# Designing a minibinder for a polymerase beta nucleotidyltransferase domain

The target is a polymerase beta nucleotidyltransferase domain-containing protein from unclassified Nitrospirota.

Target sequence: MLRTTRRERIKSLAEDFNLDLIILFRMESKGLSCKKNDIDIAVRCNKKECDTHWDRGLVKAMADIFNNSRIALYQINEADPFLLFEIAYDGVPIYEKTQETYAAFQAWALDKFKKAEATLKQAQAMARL

Starting binder: PSLLQRQLRAMADLVEQAEVASPEEHKKIAKKAEKIVDQSPDSIEEAAEEMIEEEGGDDEDAEERAEEMKRQVYEDFDVMLRYIKIAPKLNQ

Predicted starting complex, target first:
Amino acid sequence: MLRTTRRERIKSLAEDFNLDLIILFRMESKGLSCKKNDIDIAVRCNKKECDTHWDRGLVKAMADIFNNSRIALYQINEADPFLLFEIAYDGVPIYEKTQETYAAFQAWALDKFKKAEATLKQAQAMARL
Amino acid sequence: PSLLQRQLRAMADLVEQAEVASPEEHKKIAKKAEKIVDQSPDSIEEAAEEMIEEEGGDDEDAEERAEEMKRQVYEDFDVMLRYIKIAPKLNQ
């Protein structure tokens, strides 16, 4: 007899949807005061494009796995640098295709954040001239 | 000061406000920032045209500098807007 664990279901989901990374984030800000329907999940798709219909399928599959209808899905491929940093350093990976996938993402996200932070500081300085 | 300069200063002020805003205040701040960015293309083009006219008009370098200015200003608006939208989450 074989029981499918949440971990195994998440792995199957990632393979079905061509994901190499799944991260839960904003867990500390939710605390005990969070509503039961409030799960923030970031994903990275291996393909260049994902059509609209697989997005809905992915949300439904996540809702089933977590027994929670309120899934906020974020695509890492389209996230701005500040959100990327939050995902990488406030998040918890629940799936990565290889043992190095998450660490590589963290390094890449930090680099993007540092460049964006420098641009922000420059923009604020120029605005004050 | 030009309209573009006033818009840039307003965005910089909204960045600072967003860092300490309540959730309700943040929503209003983000909407103000989005409106400024939506209105900025006309101001950016006007500033670029004025820059070229002041530098002689026919100079290839003047046109190139104006284009670089436009790219930089669009980037400045973009980075400030993106920061404003997630600032409370970064400062928790």
């Amino acid at each position: 007899m074989l029981r499918t664990t949440r971990r195994e279901r998440i792995k199957s989901l990632a393979e079905d949807f061509n994901l190499d990374l799944i991260i839960l984030f904003r867990m500390e800000s939710k605390g005990l005061s969070c509503k039961k329907n409030d799960i923030d999940i970031a994903v990275r798709c291996n393909k260049k494009e994902c059509d609209t219909h697989w997005d809905r399928g992915l949300v439904k599959a996540m809702a089933d796995i977590f027994n929670n209808s309120r899934i906020a899905l974020y695509q890492i491929n389209e996230a701005d640098p500040f959100l990327l940093f939050e995902i990488a350093y406030d998040g918890v990976p629940i799936y990565e295709k290889t043992q190095e996938t998450y660490a590589a993402f963290q390094a890449w996200a930090l680099d993007k954040f540092k460049k964006a932070e420098a641009t922000l500081k420059q923009a604020q300085a120029m605005a004050r001239l | 000061p030009s309209l573009l300069q006033r818009q840039l200063r307003a965005m910089a002020d909204l960045v600072e406000q967003a860092e300490v805003a309540s959730p309700e205040e943040h929503k209003k701040i983000a909407k103000k920032a989005e409106k400024i960015v939506d209105q900025s293309p006309d101001s950016i083009e006007e500033a670029a045209e004025e820059m070229i006219e002041e530098e002689g008009g026919d100079d290839e370098d003047a046109e190139e500098r104006a284009e670089e200015m436009k790219r930089q200003v669009y980037e400045d608006f973009d980075v400030m807007l993106r920061y404003i939208k997630i600032a409370p989450k970064l400062n928790q």

All structures and binding changes here come from a model's predictions for each variant, not from measurements.

## Around the target's Phe82 and Leu120

The first candidate swaps the binder's arginine 82 to asparagine, in helix 3, where the arginine rests against the target's Asp80. If this swap is made, the binder is predicted to bind far better, and it becomes the running best. Asn82 keeps Asp80 and adds the target's Phe82. Further along, the binder's Ile86 reaches the target's Glu86, Lys89 forms a salt bridge with that glutamate, and Leu90 moves from the target's Phe82 to Phe85. The shorter side chain probably lets this end of the helix settle more snugly.

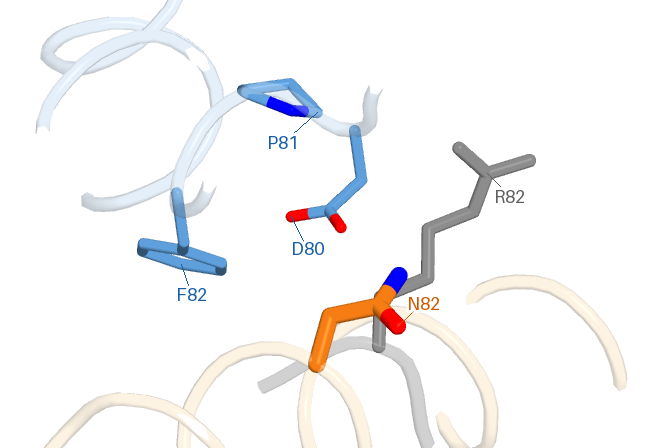
Arginine 82 to asparagine, with the old side chain gray, the new one orange and the target's Asp80, Pro81 and Phe82 blue. The close-ups each come from a single predicted structure, whose polar contacts are dashed; the description keeps to bonds found in a majority of the models.

Next is valine 15 to phenylalanine in helix 1, where the valine touches the target's Leu120. Carrying this swap, the binder is expected to bind far worse than the running best. The model cannot place it reliably, so there are no new contacts to read. A rigid ring may be too large for the space beside Leu120.

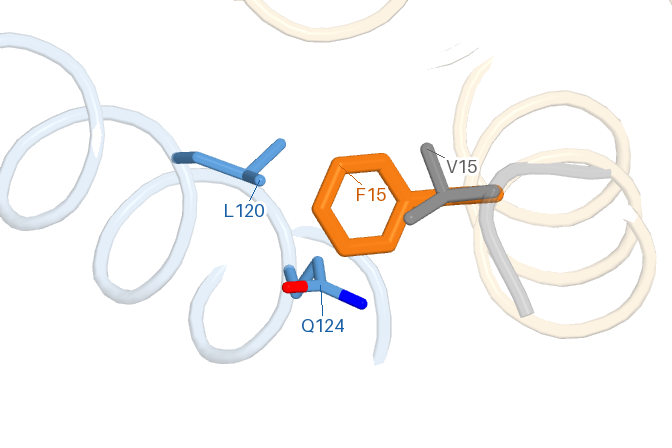
Valine 15 to phenylalanine, overlaid on the running best's pose beside the target's Leu120 and Gln124.

Another candidate changes tyrosine 83 to isoleucine. This helix 3 tyrosine lies against the target's Phe82 and Leu120. Computationally, the variant compares very unfavorably with the running best, and its position on the target becomes uncertain. Isoleucine is hydrophobic, but it likely lacks the reach and flat face to cover both residues.

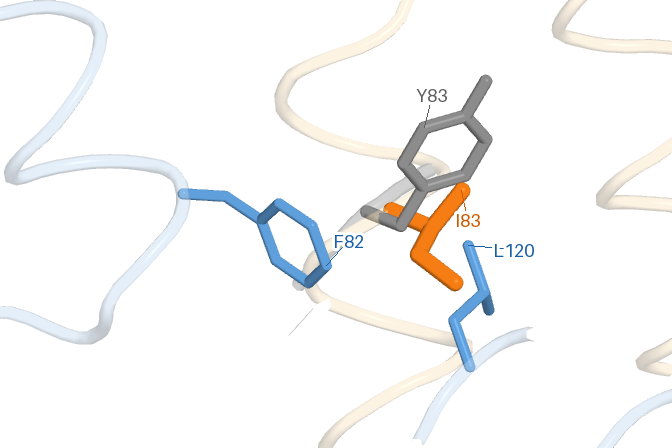
Tyrosine 83 to isoleucine, overlaid on the running best's pose near the target's Phe82 and Leu120.

## Charged side chains at the edges

Lysine 89 to leucine alters the far end of helix 3. The lysine pairs with the target's Glu86 but also touches its Arg26, a like charge. If this swap is made, predicted binding gets worse. Leu89 still touches Glu86 but cannot form a salt bridge, and the contacts from Asn82 to the target's Phe82 and from Ile86 to its Glu86 disappear. The charge pair seems to be worth more than relief from the repulsion.

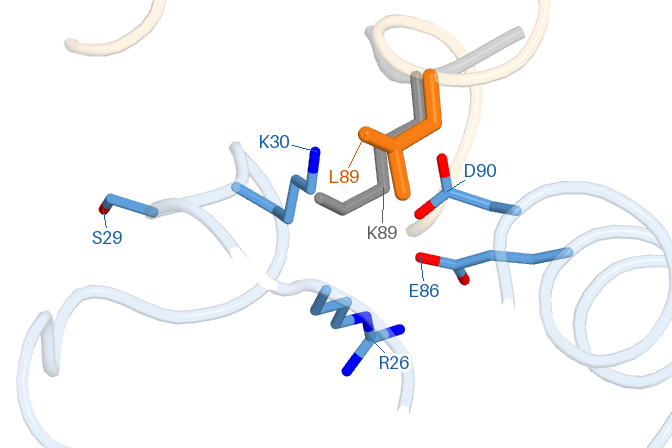
Lysine 89 to leucine, among the target's Arg26, Glu86 and Asp90.

In helix 1, the next swap is arginine 9 to alanine. In the running best, this arginine only grazes the target's Ala127, Arg128 and Leu129. Carrying alanine, the binder is predicted to bind far worse, and no dependable arrangement emerges. Such light contacts hardly explain the drop. However, Arg9 hydrogen bonds to the backbone of Ala127 and Leu129 in the starting design, so it may help hold the target's tail.

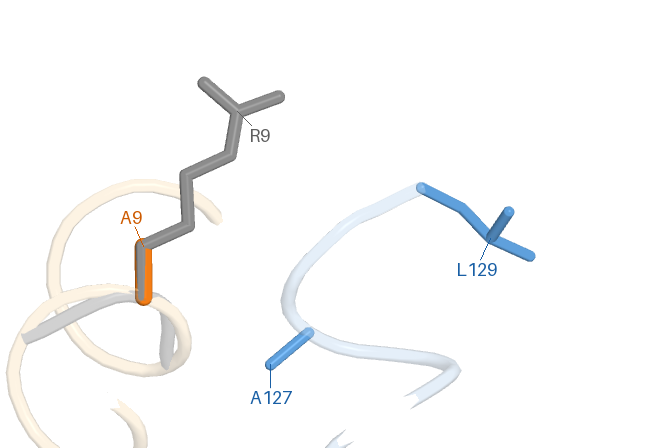
Arginine 9 to alanine, overlaid on the running best's pose by the target's Ala127 and Leu129.

The following candidate combines glutamate 16 to methionine in helix 1 with lysine 89 to glutamine. The old residues form salt bridges with the target's Arg128 and Glu86, respectively. Computationally, this binder fares far worse than the running best and has no trustworthy placement. Losing charge pairs at both ends of the interface is a plausible cause, though the blame cannot be divided between the swaps.

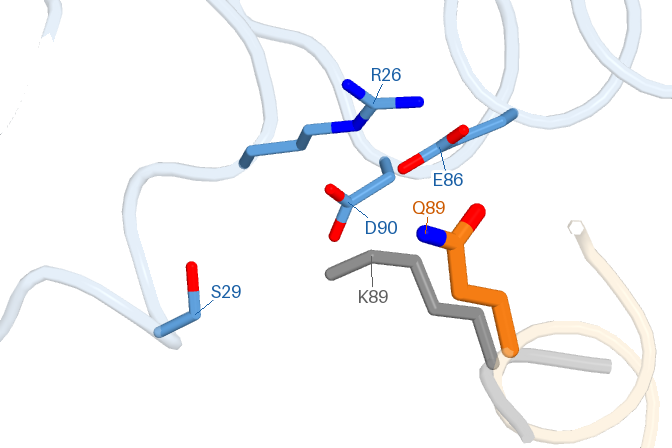
Lysine 89 to glutamine, one of the paired swaps, overlaid on the running best's pose near the target's Arg26, Glu86 and Asp90.

## The middle of helix 3

Glutamine 72 to asparagine shortens a binder residue that has no lasting contact with the target. If this swap is made, the binder should bind about equally well in the model, so the running best stays. Asn72 also stays clear of the target, which probably explains the indifference.

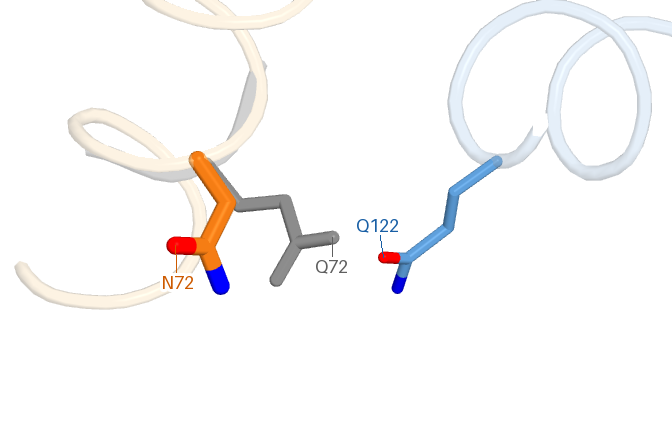
Glutamine 72 to asparagine, near the target's Gln122.

One turn along comes aspartate 76 to threonine, where the aspartate touches the target's Ala123. Carrying threonine, the binder is expected to bind far worse than the running best. The model is unsure how it docks, so contacts offer no explanation. Threonine branches right next to the backbone, which may be awkward where the two helices meet.

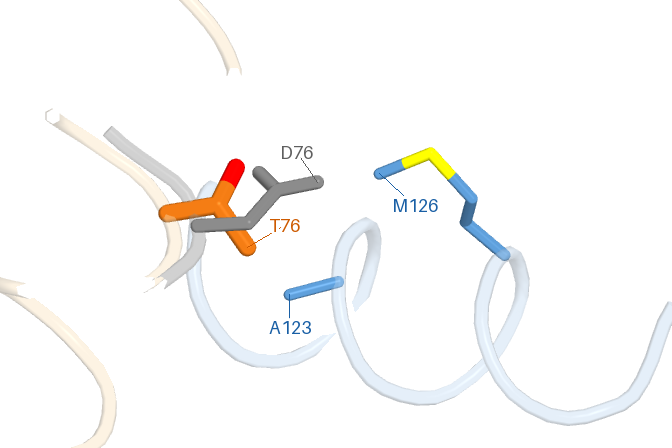
Aspartate 76 to threonine, beside the target's Ala123 and Met126.

Glutamine 72 to tyrosine returns to the position with no regular target partner. Computationally, this candidate binds comparably to the running best and is not kept. Even the large ring finds no stable contact, suggesting that this position lies outside the working interface.

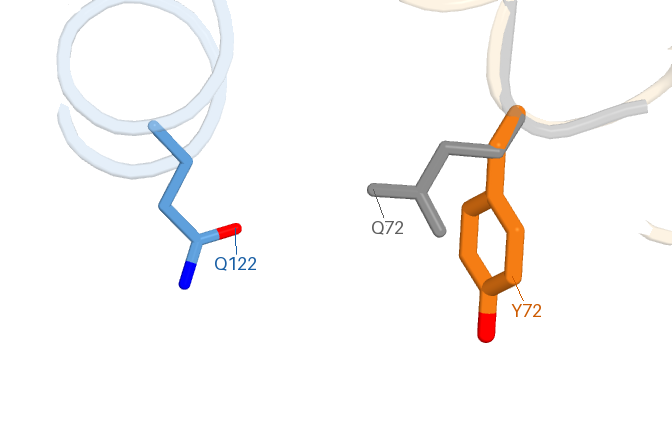
Glutamine 72 to tyrosine, near the target's Gln122.

Then comes methionine 80 to leucine, replacing a binder side chain that nestles against the target's Leu120 and Ala123. If this swap is made, predicted binding is far worse, with no well-defined complex. The swap looks conservative, but methionine is unbranched and flexible, and may fit a gap that forked leucine cannot.

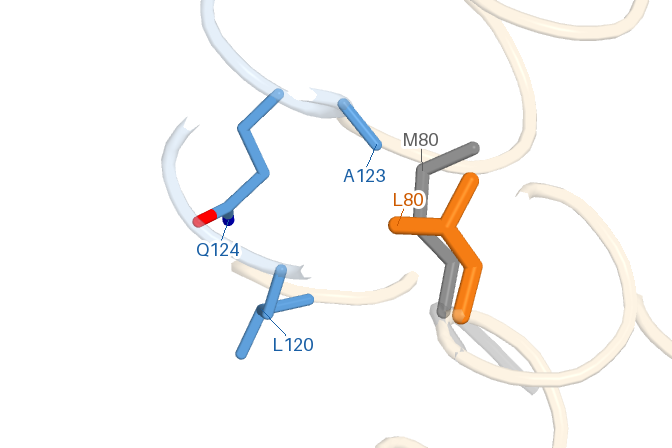
Methionine 80 to leucine, by the target's Leu120, Ala123 and Gln124.

## Facing the target's C-terminal helix

Leucine 8 to tyrosine enlarges a helix 1 residue that touches the target's Ala127. Carrying it, the binder is predicted to bind much like the running best, which stays unchanged. Tyr8 keeps Ala127 and adds the target's Met126, but the binder's Asp13 loses its salt bridge to the target's Arg128. The gain and loss may cancel.

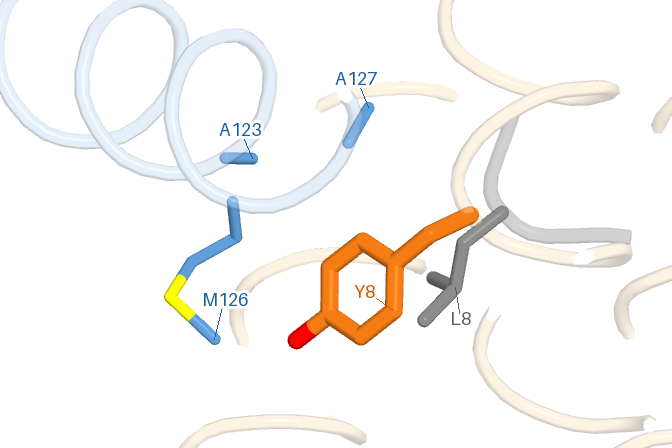
Leucine 8 to tyrosine, next to the target's Ala123, Met126 and Ala127.

The next candidate pairs arginine 9 to tryptophan with valine 79 to leucine. The arginine brushes the target's tail, while the valine, in helix 3, sits against the target's Phe82, Thr119 and Leu120. Computationally, the pair compares very unfavorably with the running best. Neither new residue holds a contact, and the binder's Asn82 and Ile86 lose the target's Phe82 and Glu86, respectively. Extra bulk may disturb the fit, but either swap could be responsible.

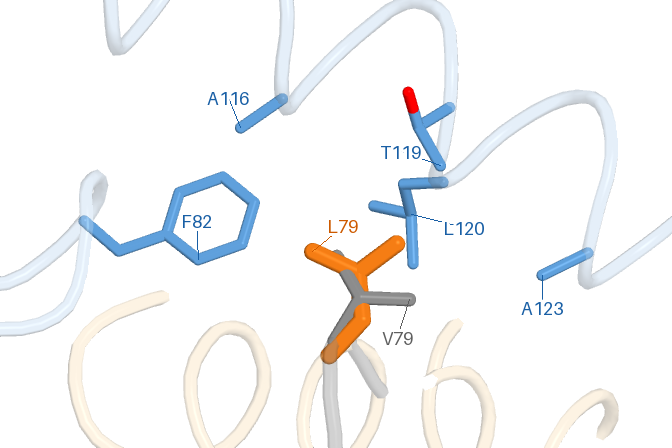
Valine 79 to leucine, one of the paired swaps, among the target's Phe82, Ala116, Thr119, Leu120 and Ala123.

Aspartate 76 to tyrosine revisits the binder residue that touches only the target's Ala123. If this swap is made, the binder is predicted to bind better, and it becomes the running best. Tyr76 spreads across the target's Thr119, Gln122, Ala123 and Met126, and the binder's Gln5 gains a hydrogen bond to the Met126 backbone. A broad ring likely suits this uncharged surface better than a short acid does.

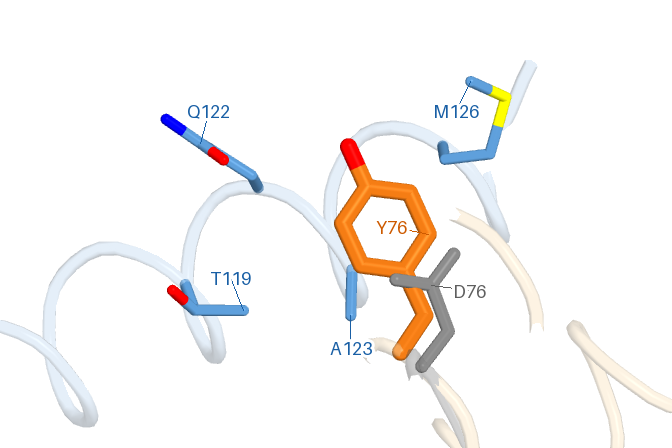
Aspartate 76 to tyrosine, alongside the target's Thr119, Gln122, Ala123 and Met126.

## Positions off the contact surface

Methionine 11 to leucine in helix 1 comes together with alanine 30 to arginine in helix 2. Neither old residue keeps contact with the target. Carrying both swaps, the binder is expected to bind better than the running best, and both go forward. The new residues do not engage the target either. Elsewhere, the binder's Arg9 hydrogen bonds to the target's Ala127 backbone, and Lys89 gains a salt bridge with the target's Asp90 while no longer resting on its Arg26. The effect is probably indirect, perhaps through how the binder's helices sit together, and neither swap can be credited alone.

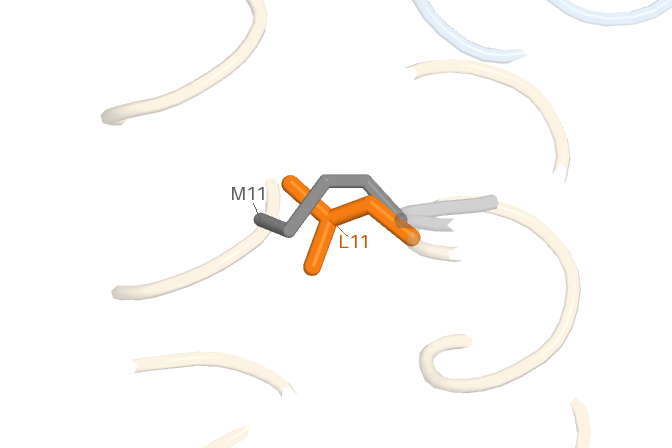
Methionine 11 to leucine, one of the paired swaps, with no target residue close enough to draw.

Arginine 71 to glutamate reverses a helix 3 charge that has no steady partner on the target. Computationally, the candidate binds comparably to the running best and is left aside. Glu71 makes no lasting contact either, so the charge here seems to matter little.

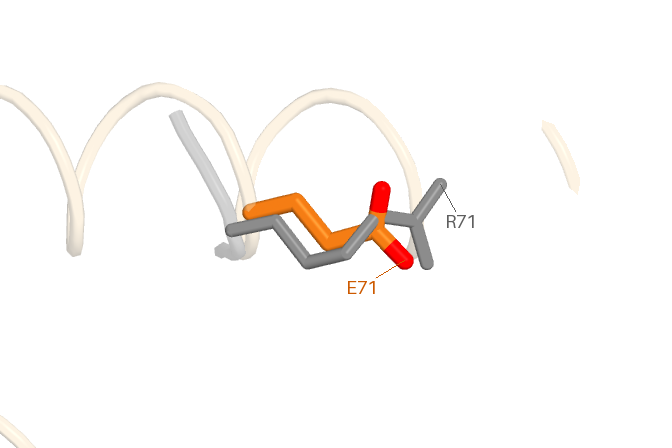
Arginine 71 to glutamate, with no target residue close enough to draw.

## Opposite the target's Thr119

Tyrosine 76 to threonine replaces the binder ring lying over the target's Thr119, Gln122, Ala123 and Met126. If this swap is made, predicted binding is far worse. Thr76 reaches only Thr119. The binder's Gln5 loses its backbone hydrogen bonds to Met126 and Ala127, and Glu75 loses Thr119, although Ala12 and Val15 gain the target's Gln124 and Leu120. Threonine has now fared poorly against both aspartate and tyrosine, so its shape is likely a problem as well as its short reach.

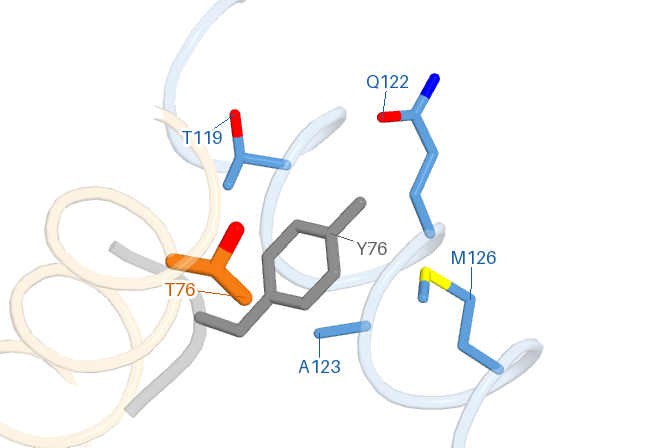
Tyrosine 76 to threonine, alongside the target's Thr119, Gln122, Ala123 and Met126.

Valine 79 to alanine trims a binder side chain surrounded by the target's Phe82, Ala116, Thr119 and Leu120. Carrying alanine, the binder is predicted to bind far worse than the running best, and the model cannot settle on a placement. The smaller side chain probably leaves a hole in the hydrophobic center of the interface.

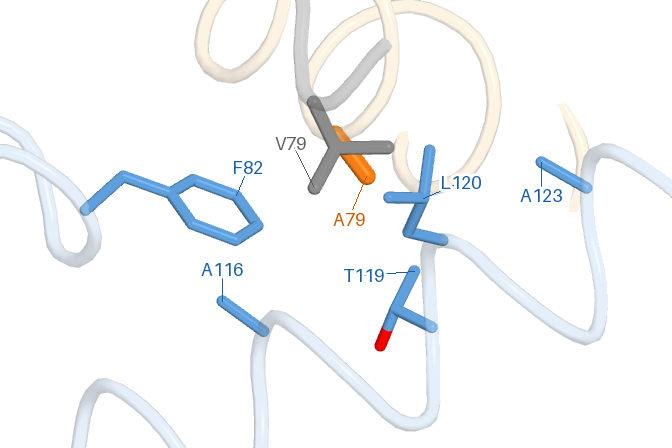
Valine 79 to alanine, among the target's Phe82, Ala116, Thr119, Leu120 and Ala123.

## What this target wants from a binder

The best design carries arginine 82 to asparagine, aspartate 76 to tyrosine, methionine 11 to leucine and alanine 30 to arginine. It is predicted to bind far better than the start, with a confidently modelled interface.

Final binder: PSLLQRQLRALADLVEQAEVASPEEHKKIRKKAEKIVDQSPDSIEEAAEEMIEEEGGDDEDAEERAEEMKRQVYEYFDVMLNYIKIAPKLNQ

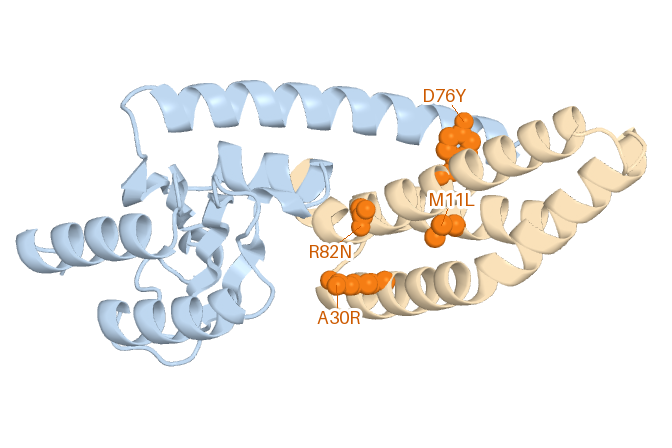
The final complex, with the target pale blue, the binder pale orange and the side chains that differ from the start as orange spheres.

The predictions favor a closely fitted hydrophobic center on binder helix 3, with Val79, Met80 and Tyr83 covering the target's Phe82, Leu120 and their neighbors. On either side, they favor a broad aromatic at binder position 76, reaching toward the target's Met126, and a compact asparagine at position 82, beside the target's Asp80.

At the edges, they favor polar anchors. The binder's Lys89 pairs with the target's Glu86 and Asp90. At the other end, the binder's Gln5 and Arg9 hydrogen bond to the backbone of the target's tail, while Asp13 and Glu16 pair with its Arg128, though only Arg9 of these was changed on its own. Leu11 and Arg30 appear to help as a pair, from outside the interface.

The predictions argue against a bulky ring at binder position 15, threonine at 76, alanine at 9 or 79, leucine at 80, isoleucine at 83 and losing the positive charge at 89. The swaps tried at positions 8, 71 and 72 make little predicted difference.